# Fitting an antibody to a plant lipid-transfer protein

How can an antibody grip a surface where small side chains and glycines lie among a few greasy and positively charged residues? This site on non-specific lipid-transfer protein 2 from Arabidopsis thaliana poses that problem. All structures here are predicted, and the binding outcomes come from scoring their interfaces, not from measurement.

Target sequence: LMSCGTVNGNLAGCIAYLTRGAPLTQGCCNGVTNLKNMASTTPDRQQACRCLQSAAKAVGPGLNTARAAGLPSACKVNIPYKISASTNCNTVR

Starting antibody Fv: VH: QITLKESGPTLVKPTQTLTLTCTFSGFSLSTSGVGVSWIRQPPGKALEWLASILSLDLKLNNPSLKSRLTVTKDTSKNQVVLTMTNMDPVDTATYYCARMLFLRGGYLLMDVWGQGTLVTVSS VL: DIQMTQSPSSLSTSVGDRVTITCRASQGIKNYLAWYQQKPGKAPKLLIYAASSLQSGVASRFSGSGSGTDFTFTISSLQPEDVATYFCQQDLTFPLTFGQGTKLEIK

Modelled complex:
Amino acid sequence: LMSCGTVNGNLAGCIAYLTRGAPLTQGCCNGVTNLKNMASTTPDRQQACRCLQSAAKAVGPGLNTARAAGLPSACKVNIPYKISASTNCNTVR
Amino acid sequence: QITLKESGPTLVKPTQTLTLTCTFSGFSLSTSGVGVSWIRQPPGKALEWLASILSLDLKLNNPSLKSRLTVTKDTSKNQVVLTMTNMDPVDTATYYCARMLFLRGGYLLMDVWGQGTLVTVSS
Amino acid sequence: DIQMTQSPSSLSTSVGDRVTITCRASQGIKNYLAWYQQKPGKAPKLLIYAASSLQSGVASRFSGSGSGTDFTFTISSLQPEDVATYFCQQDLTFPLTFGQGTKLEIK
Repeated sequence: LMSCGTVNGNLAGCIAYLTRGAPLTQGCCNGVTNLKNMASTTPDRQQACRCLQSAAKAVGPGLNTARAAGLPSACKVNIPYKISASTNCNTVR
Repeated sequence: QITLKESGPTLVKPTQTLTLTCTFSGFSLSTSGVGVSWIRQPPGKALEWLASILSLDLKLNNPSLKSRLTVTKDTSKNQVVLTMTNMDPVDTATYYCARMLFLRGGYLLMDVWGQGTLVTVSS
Repeated sequence: DIQMTQSPSSLSTSVGDRVTITCRASQGIKNYLAWYQQKPGKAPKLLIYAASSLQSGVASRFSGSGSGTDFTFTISSLQPEDVATYFCQQDLTFPLTFGQGTKLEIK
């Protein structure tokens, strides 16, 4: 399974967008695309989901939850689940 | 009371690797929205942000230095470690660590800083 | 990267005077701007965040204003203990970037 370190590394370019109203950058969206491409199996996608929830917790009260939930759409990347603290990662296929 | 203190060598030779430790108290890196940043200030010049680390190993690096920087933490010891490879005389600076907070509304604060440690890089 | 340019680079004025320092960002940063005070040999101290919000424990003679690209830091009545270098910092995007500083002295 992929590590949360790898997941977090691909999200680093998104932090300003997700926390403080910075514009969405190509660097951020390249990271989102990389995460989708690496998550090629159901267990990988479930692990990525859990890692994303952990990253949201690490950021805490500064997280813009609407931007987090909408990030795949904003980057035009099809991710088959919602990036949200409420997503049940065990149901991700 | 929140405190941070930088420790490590004060003199390094060119090409060597610098390792600095930030030891802090009064807060925990297991707390959501809390991190530690590394910032340096060359003599007489502007501050330069180097890197930050939050709980769960979420890391942010200055892109201009990314290949040279590693930041790690030991939450149980309240420590953050900066490693910077291939040091050069232009890296001579006072190095600070600071608590970083992500606030509601998206504001980022470096609200408490260590005293800093001068690192001189010379032959 | 967003460059932060301060003016003046230094100034010398009298106790009781009003001090004004400006900071310009190379592109719009909304109100994501902080002001710091750094006394000789000491660590920076955060004074103002979000362009105009005073950090807890900071004297009310310090204030900030502005948005977008142009920001102003003001000391309403200079005190002897305010001798320091002052600098701005943007926190909209990474890398975080700082102004070069304004050295404030008393005549």

Numbering runs sequentially along each chain. Each round mutates the best design so far, called the reference.

## Heavy-chain loops and light-chain CDR-L3

Round 1. What follows from mutating heavy-chain glycine 106 to serine in CDR-H3?

Result: The predicted effect is neutral, and the reference stays. Glycine only grazes target Thr19, Arg20 and Gly62, and serine grazes the first two, so its hydroxyl appears to find no useful partner.

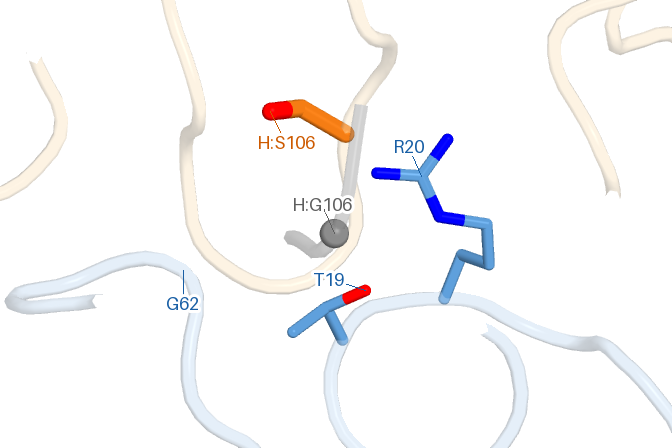
Heavy-chain glycine 106 to serine, with the old residue gray, the new orange, and target Thr19, Arg20 and Gly62 blue. Each close-up shows one of several predicted models, with close polar atoms joined by dashes; the description keeps to bonds found in a majority of the models.

Round 2. What about combining heavy-chain serine 55 to alanine in CDR-H2 with light-chain proline 95 to serine and leucine 96 to alanine in CDR-L3?

Result: The design is about level by the score, and none is kept. Heavy-chain Ala55 rests against target Ala58, which serine hardly reaches. Neither light-chain position holds a steady target contact before or after.

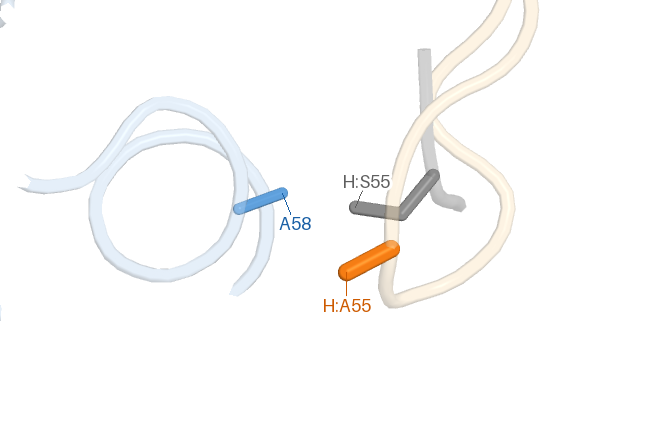
Heavy-chain serine 55 to alanine, with target Ala58.

## The light chain around target Arg20

Round 3. How does light-chain leucine 92 to phenylalanine, in CDR-L3, fare?

Result: This design is predicted to bind more tightly and becomes the reference. Leucine lies against target Ala22, whereas phenylalanine spans Arg20, Ala22 and Pro23. A broad, flat ring probably covers this helix end and loop better.

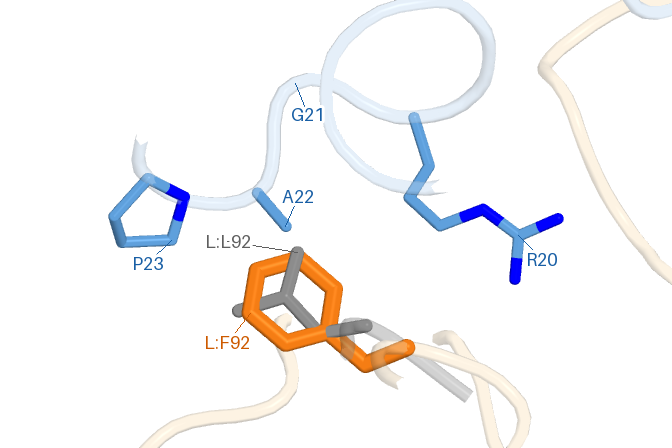
Light-chain leucine 92 to phenylalanine, with target Arg20 through Pro23.

Round 4. What does light-chain lysine 30 to arginine do in CDR-L1?

Result: The mutation is computed to be unfavorable and is dropped. Lysine hydrogen-bonds to the backbone of target Arg20. Arginine bonds to the backbone of target Gly21 instead and approaches target Arg67, while light-chain Phe92 loses its packing against target Arg20. Charge repulsion and lost packing may both contribute in this setting.

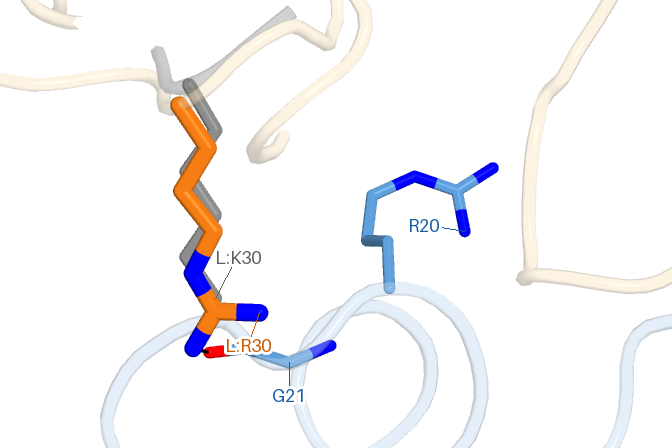
Light-chain lysine 30 to arginine, with target Arg20 and Gly21.

## Heavy-chain CDR-H2 and the light-chain loops

Round 5. What happens with heavy-chain leucine 56 to isoleucine?

Result: The predicted effect is negative, so leucine stays. Leucine contacts target Ser54 and Lys57; isoleucine contacts Ser54, Ala55 and Ala58, and its backbone bonds to target Asn8. However, light-chain Lys30 and Phe92 lose their hold on target Arg20, suggesting that branching nearer the backbone shifts the wider fit.

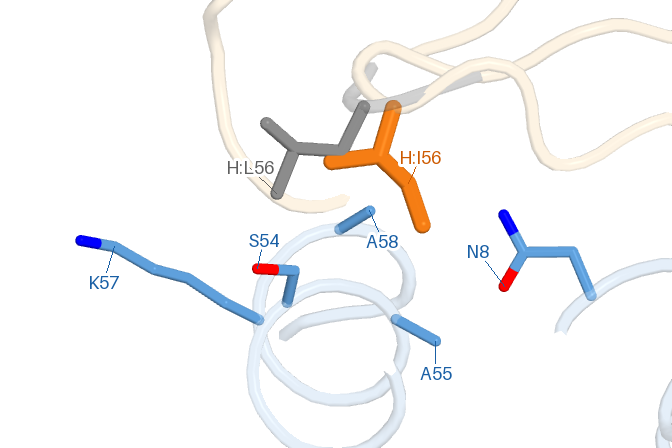
Heavy-chain leucine 56 to isoleucine, with target Asn8, Ser54, Ala55, Lys57 and Ala58.

Round 6. How do heavy-chain serine 55 to methionine, light-chain lysine 30 to arginine and light-chain aspartate 91 to glutamine act together?

Result: The combination is superior by the score, and all three enter the reference. Heavy-chain Met55 lies against target Lys57 and Ala58, where serine only brushes Ala58. Light-chain positions 30 and 91 keep their hydrogen bonds to target Arg20. Methionine's reach plausibly helps, but no single mutation can take the credit, and light-chain Arg30 alone is unfavorable in round 4.

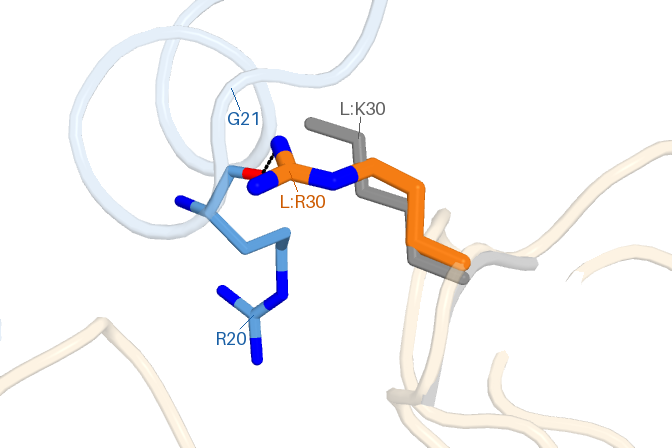
Light-chain lysine 30 to arginine within the combination, with target Arg20 and Gly21.

Round 7. What comes of heavy-chain leucine 60 to isoleucine?

Result: The design is predicted to bind slightly more weakly and is set aside. Leucine sits against target Ile15, which isoleucine scarcely reaches. The two are similarly greasy, so shape is the likely difference.

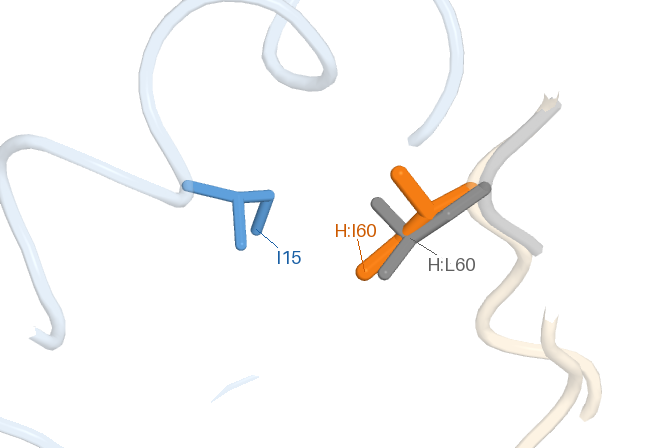
Heavy-chain leucine 60 to isoleucine, with target Ile15.

## Contacts around target Arg20 and Lys57

Round 8. What is the effect of light-chain phenylalanine 92 to asparagine?

Result: It is computed to be strongly unfavorable, and phenylalanine remains. The ring covers target Arg20 through Pro23, while asparagine only skims target Ala16 and Arg20. Together with round 3, this suggests that broad nonpolar coverage matters here.

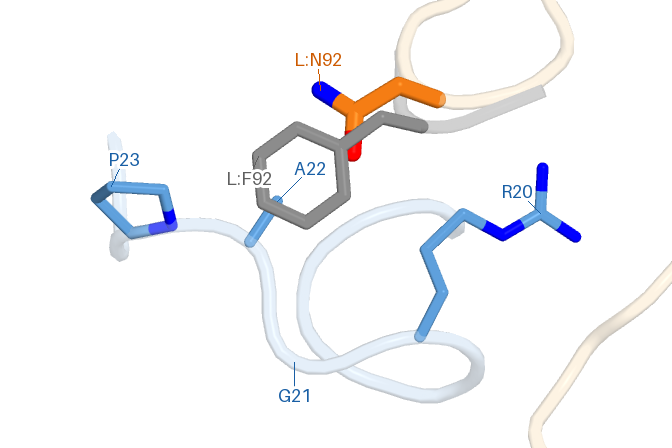
Light-chain phenylalanine 92 to asparagine, with target Arg20 through Pro23.

Round 9. How does the interface respond to heavy-chain serine 32 to glutamate in CDR-H1?

Result: The variant is inferior by the score and is discarded. Serine hydrogen-bonds to the backbone of target Lys57; glutamate makes only glancing contact with Lys57, Ala58, Gly60 and Pro61. Its carboxylate cannot donate a hydrogen bond as the hydroxyl can, and no salt bridge with the lysine appears.

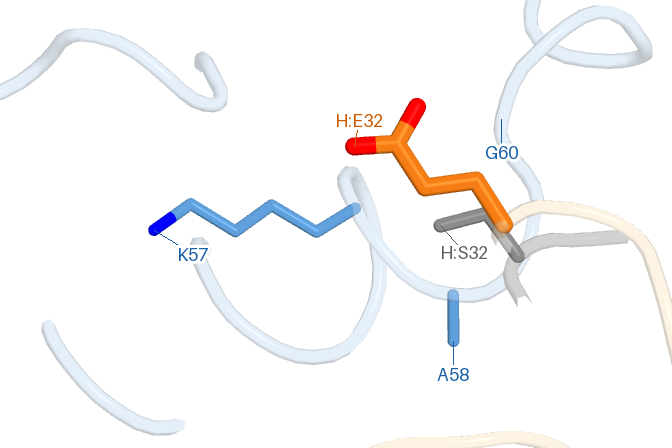
Heavy-chain serine 32 to glutamate, with target Lys57, Ala58 and Gly60.

Round 10. What about light-chain tyrosine 32 to tryptophan in CDR-L1?

Result: The design is predicted to bind more weakly, so the reference holds. Both rings lie against target Arg20, and tryptophan adds a hydrogen bond to its backbone. Yet light-chain Phe92 loses its packing there, and heavy-chain Gly106 loses its backbone bond to target Thr19. The larger ring may unsettle neighboring contacts.

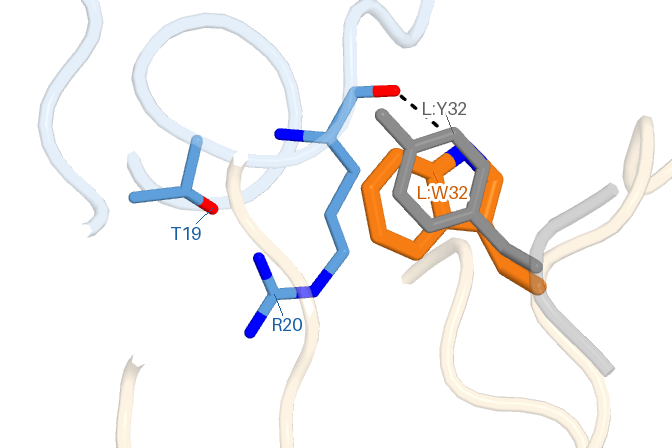
Light-chain tyrosine 32 to tryptophan, with target Thr19 and Arg20.

Round 11. And light-chain tyrosine 32 to aspartate?

Result: The predicted effect is strongly negative, and tyrosine stays. Aspartate forms a salt bridge with target Arg20, but that arginine loses its packing with the tyrosine, light-chain Phe92 and heavy-chain Leu108. A charge pair apparently cannot replace this enclosure.

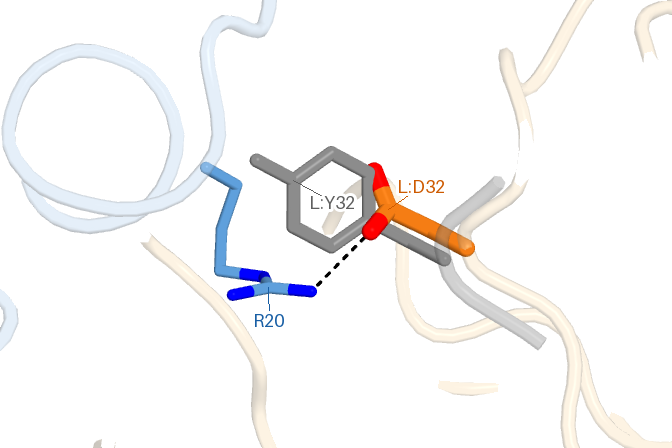
Light-chain tyrosine 32 to aspartate, with target Arg20.

## Across the heavy-chain face

Round 12. What follows from heavy-chain serine 32 to phenylalanine?

Result: This variant is far inferior by the score, so serine is retained. Serine bonds to the backbone of target Lys57, but with phenylalanine the modelled arrangement is too uncertain to assign contacts. Crowding is possible, though unconfirmed.

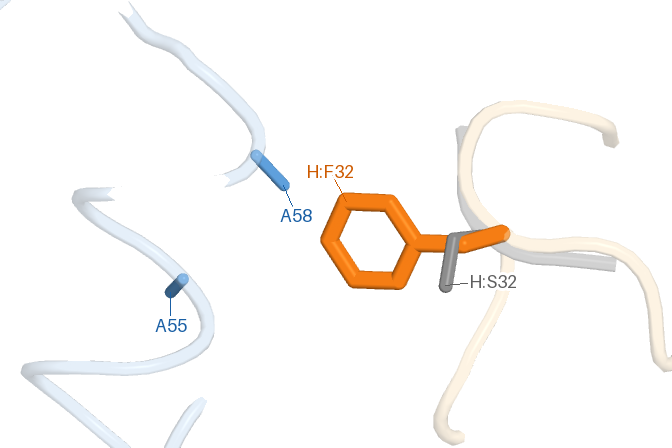
Heavy-chain serine 32 to phenylalanine, with the old binder laid onto the new pose beside target Ala55 and Ala58.

Round 13. How does heavy-chain leucine 103 to histidine fare in CDR-H3?

Result: Predicted binding is essentially unchanged, and leucine stays. Both side chains merely brush target Pro61 and Gly62, so their chemistry probably matters little.

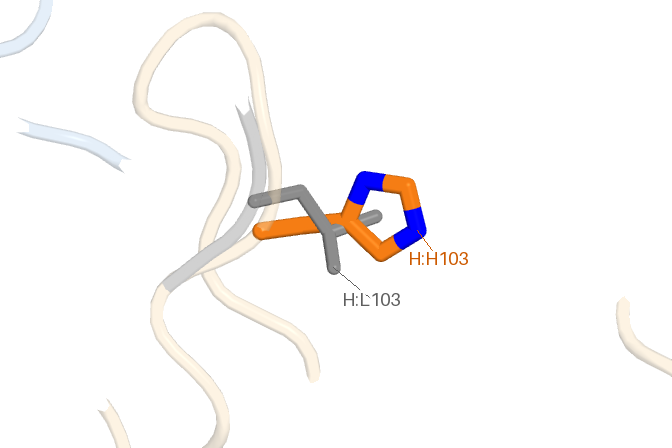
Heavy-chain leucine 103 to histidine, with no target residue close enough to draw.

Round 14. What does heavy-chain leucine 58 to methionine do in CDR-H2?

Result: It is computed to be slightly favorable and joins the reference. Leucine contacts target Asn8 and Ala58; methionine contacts Asn8, Ile15, Ala55 and Val59. Its flexible, unbranched chain may settle better among these helical residues.

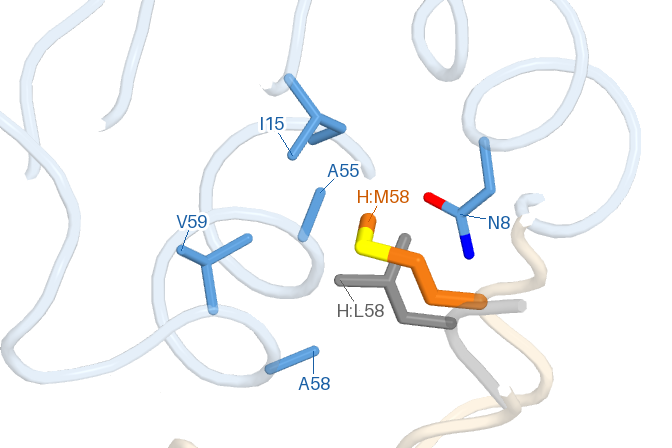
Heavy-chain leucine 58 to methionine, with target Asn8, Ile15, Ala55, Ala58 and Val59.

## The whole interface

The best design overall: VH: QITLKESGPTLVKPTQTLTLTCTFSGFSLSTSGVGVSWIRQPPGKALEWLASILMLDMKLNNPSLKSRLTVTKDTSKNQVVLTMTNMDPVDTATYYCARMLFLRGGYLLMDVWGQGTLVTVSS VL: DIQMTQSPSSLSTSVGDRVTITCRASQGIRNYLAWYQQKPGKAPKLLIYAASSLQSGVASRFSGSGSGTDFTFTISSLQPEDVATYFCQQQFTFPLTFGQGTKLEIK

It carries the new heavy-chain Met55 and Met58 and light-chain Arg30, Gln91 and Phe92. It is far superior to the start by the score, with moderate confidence in its predicted interface.

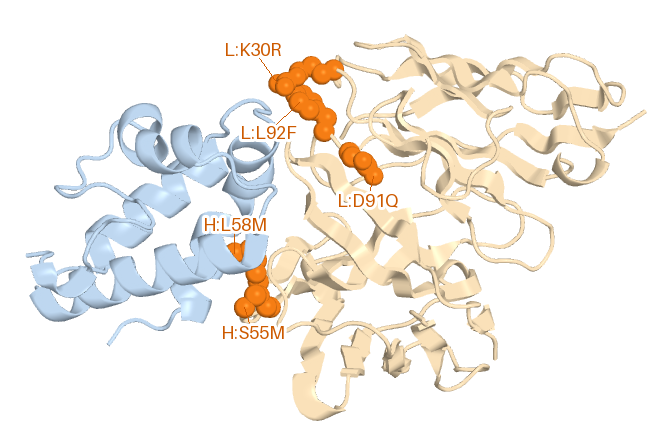
The final complex, with the target pale blue, the binder pale orange and the mutated side chains as orange spheres.

The predictions favor enclosing target Arg20 with aromatic light-chain Tyr32 and Phe92 and nonpolar heavy-chain Leu108, supported by hydrogen bonds from light-chain positions 30 and 91. Along the target helices, they favor heavy-chain leucines at 56 and 60, flexible methionine slightly at 58, and methionine at 55 as part of a combination. Heavy-chain position 32 does best with serine's small hydroxyl beside the backbone of target Lys57.

They argue against glutamate or phenylalanine at that serine, isoleucine at heavy-chain 56 or 60, a larger ring at light-chain 32, and especially small polar or charged replacements for the rings around target Arg20.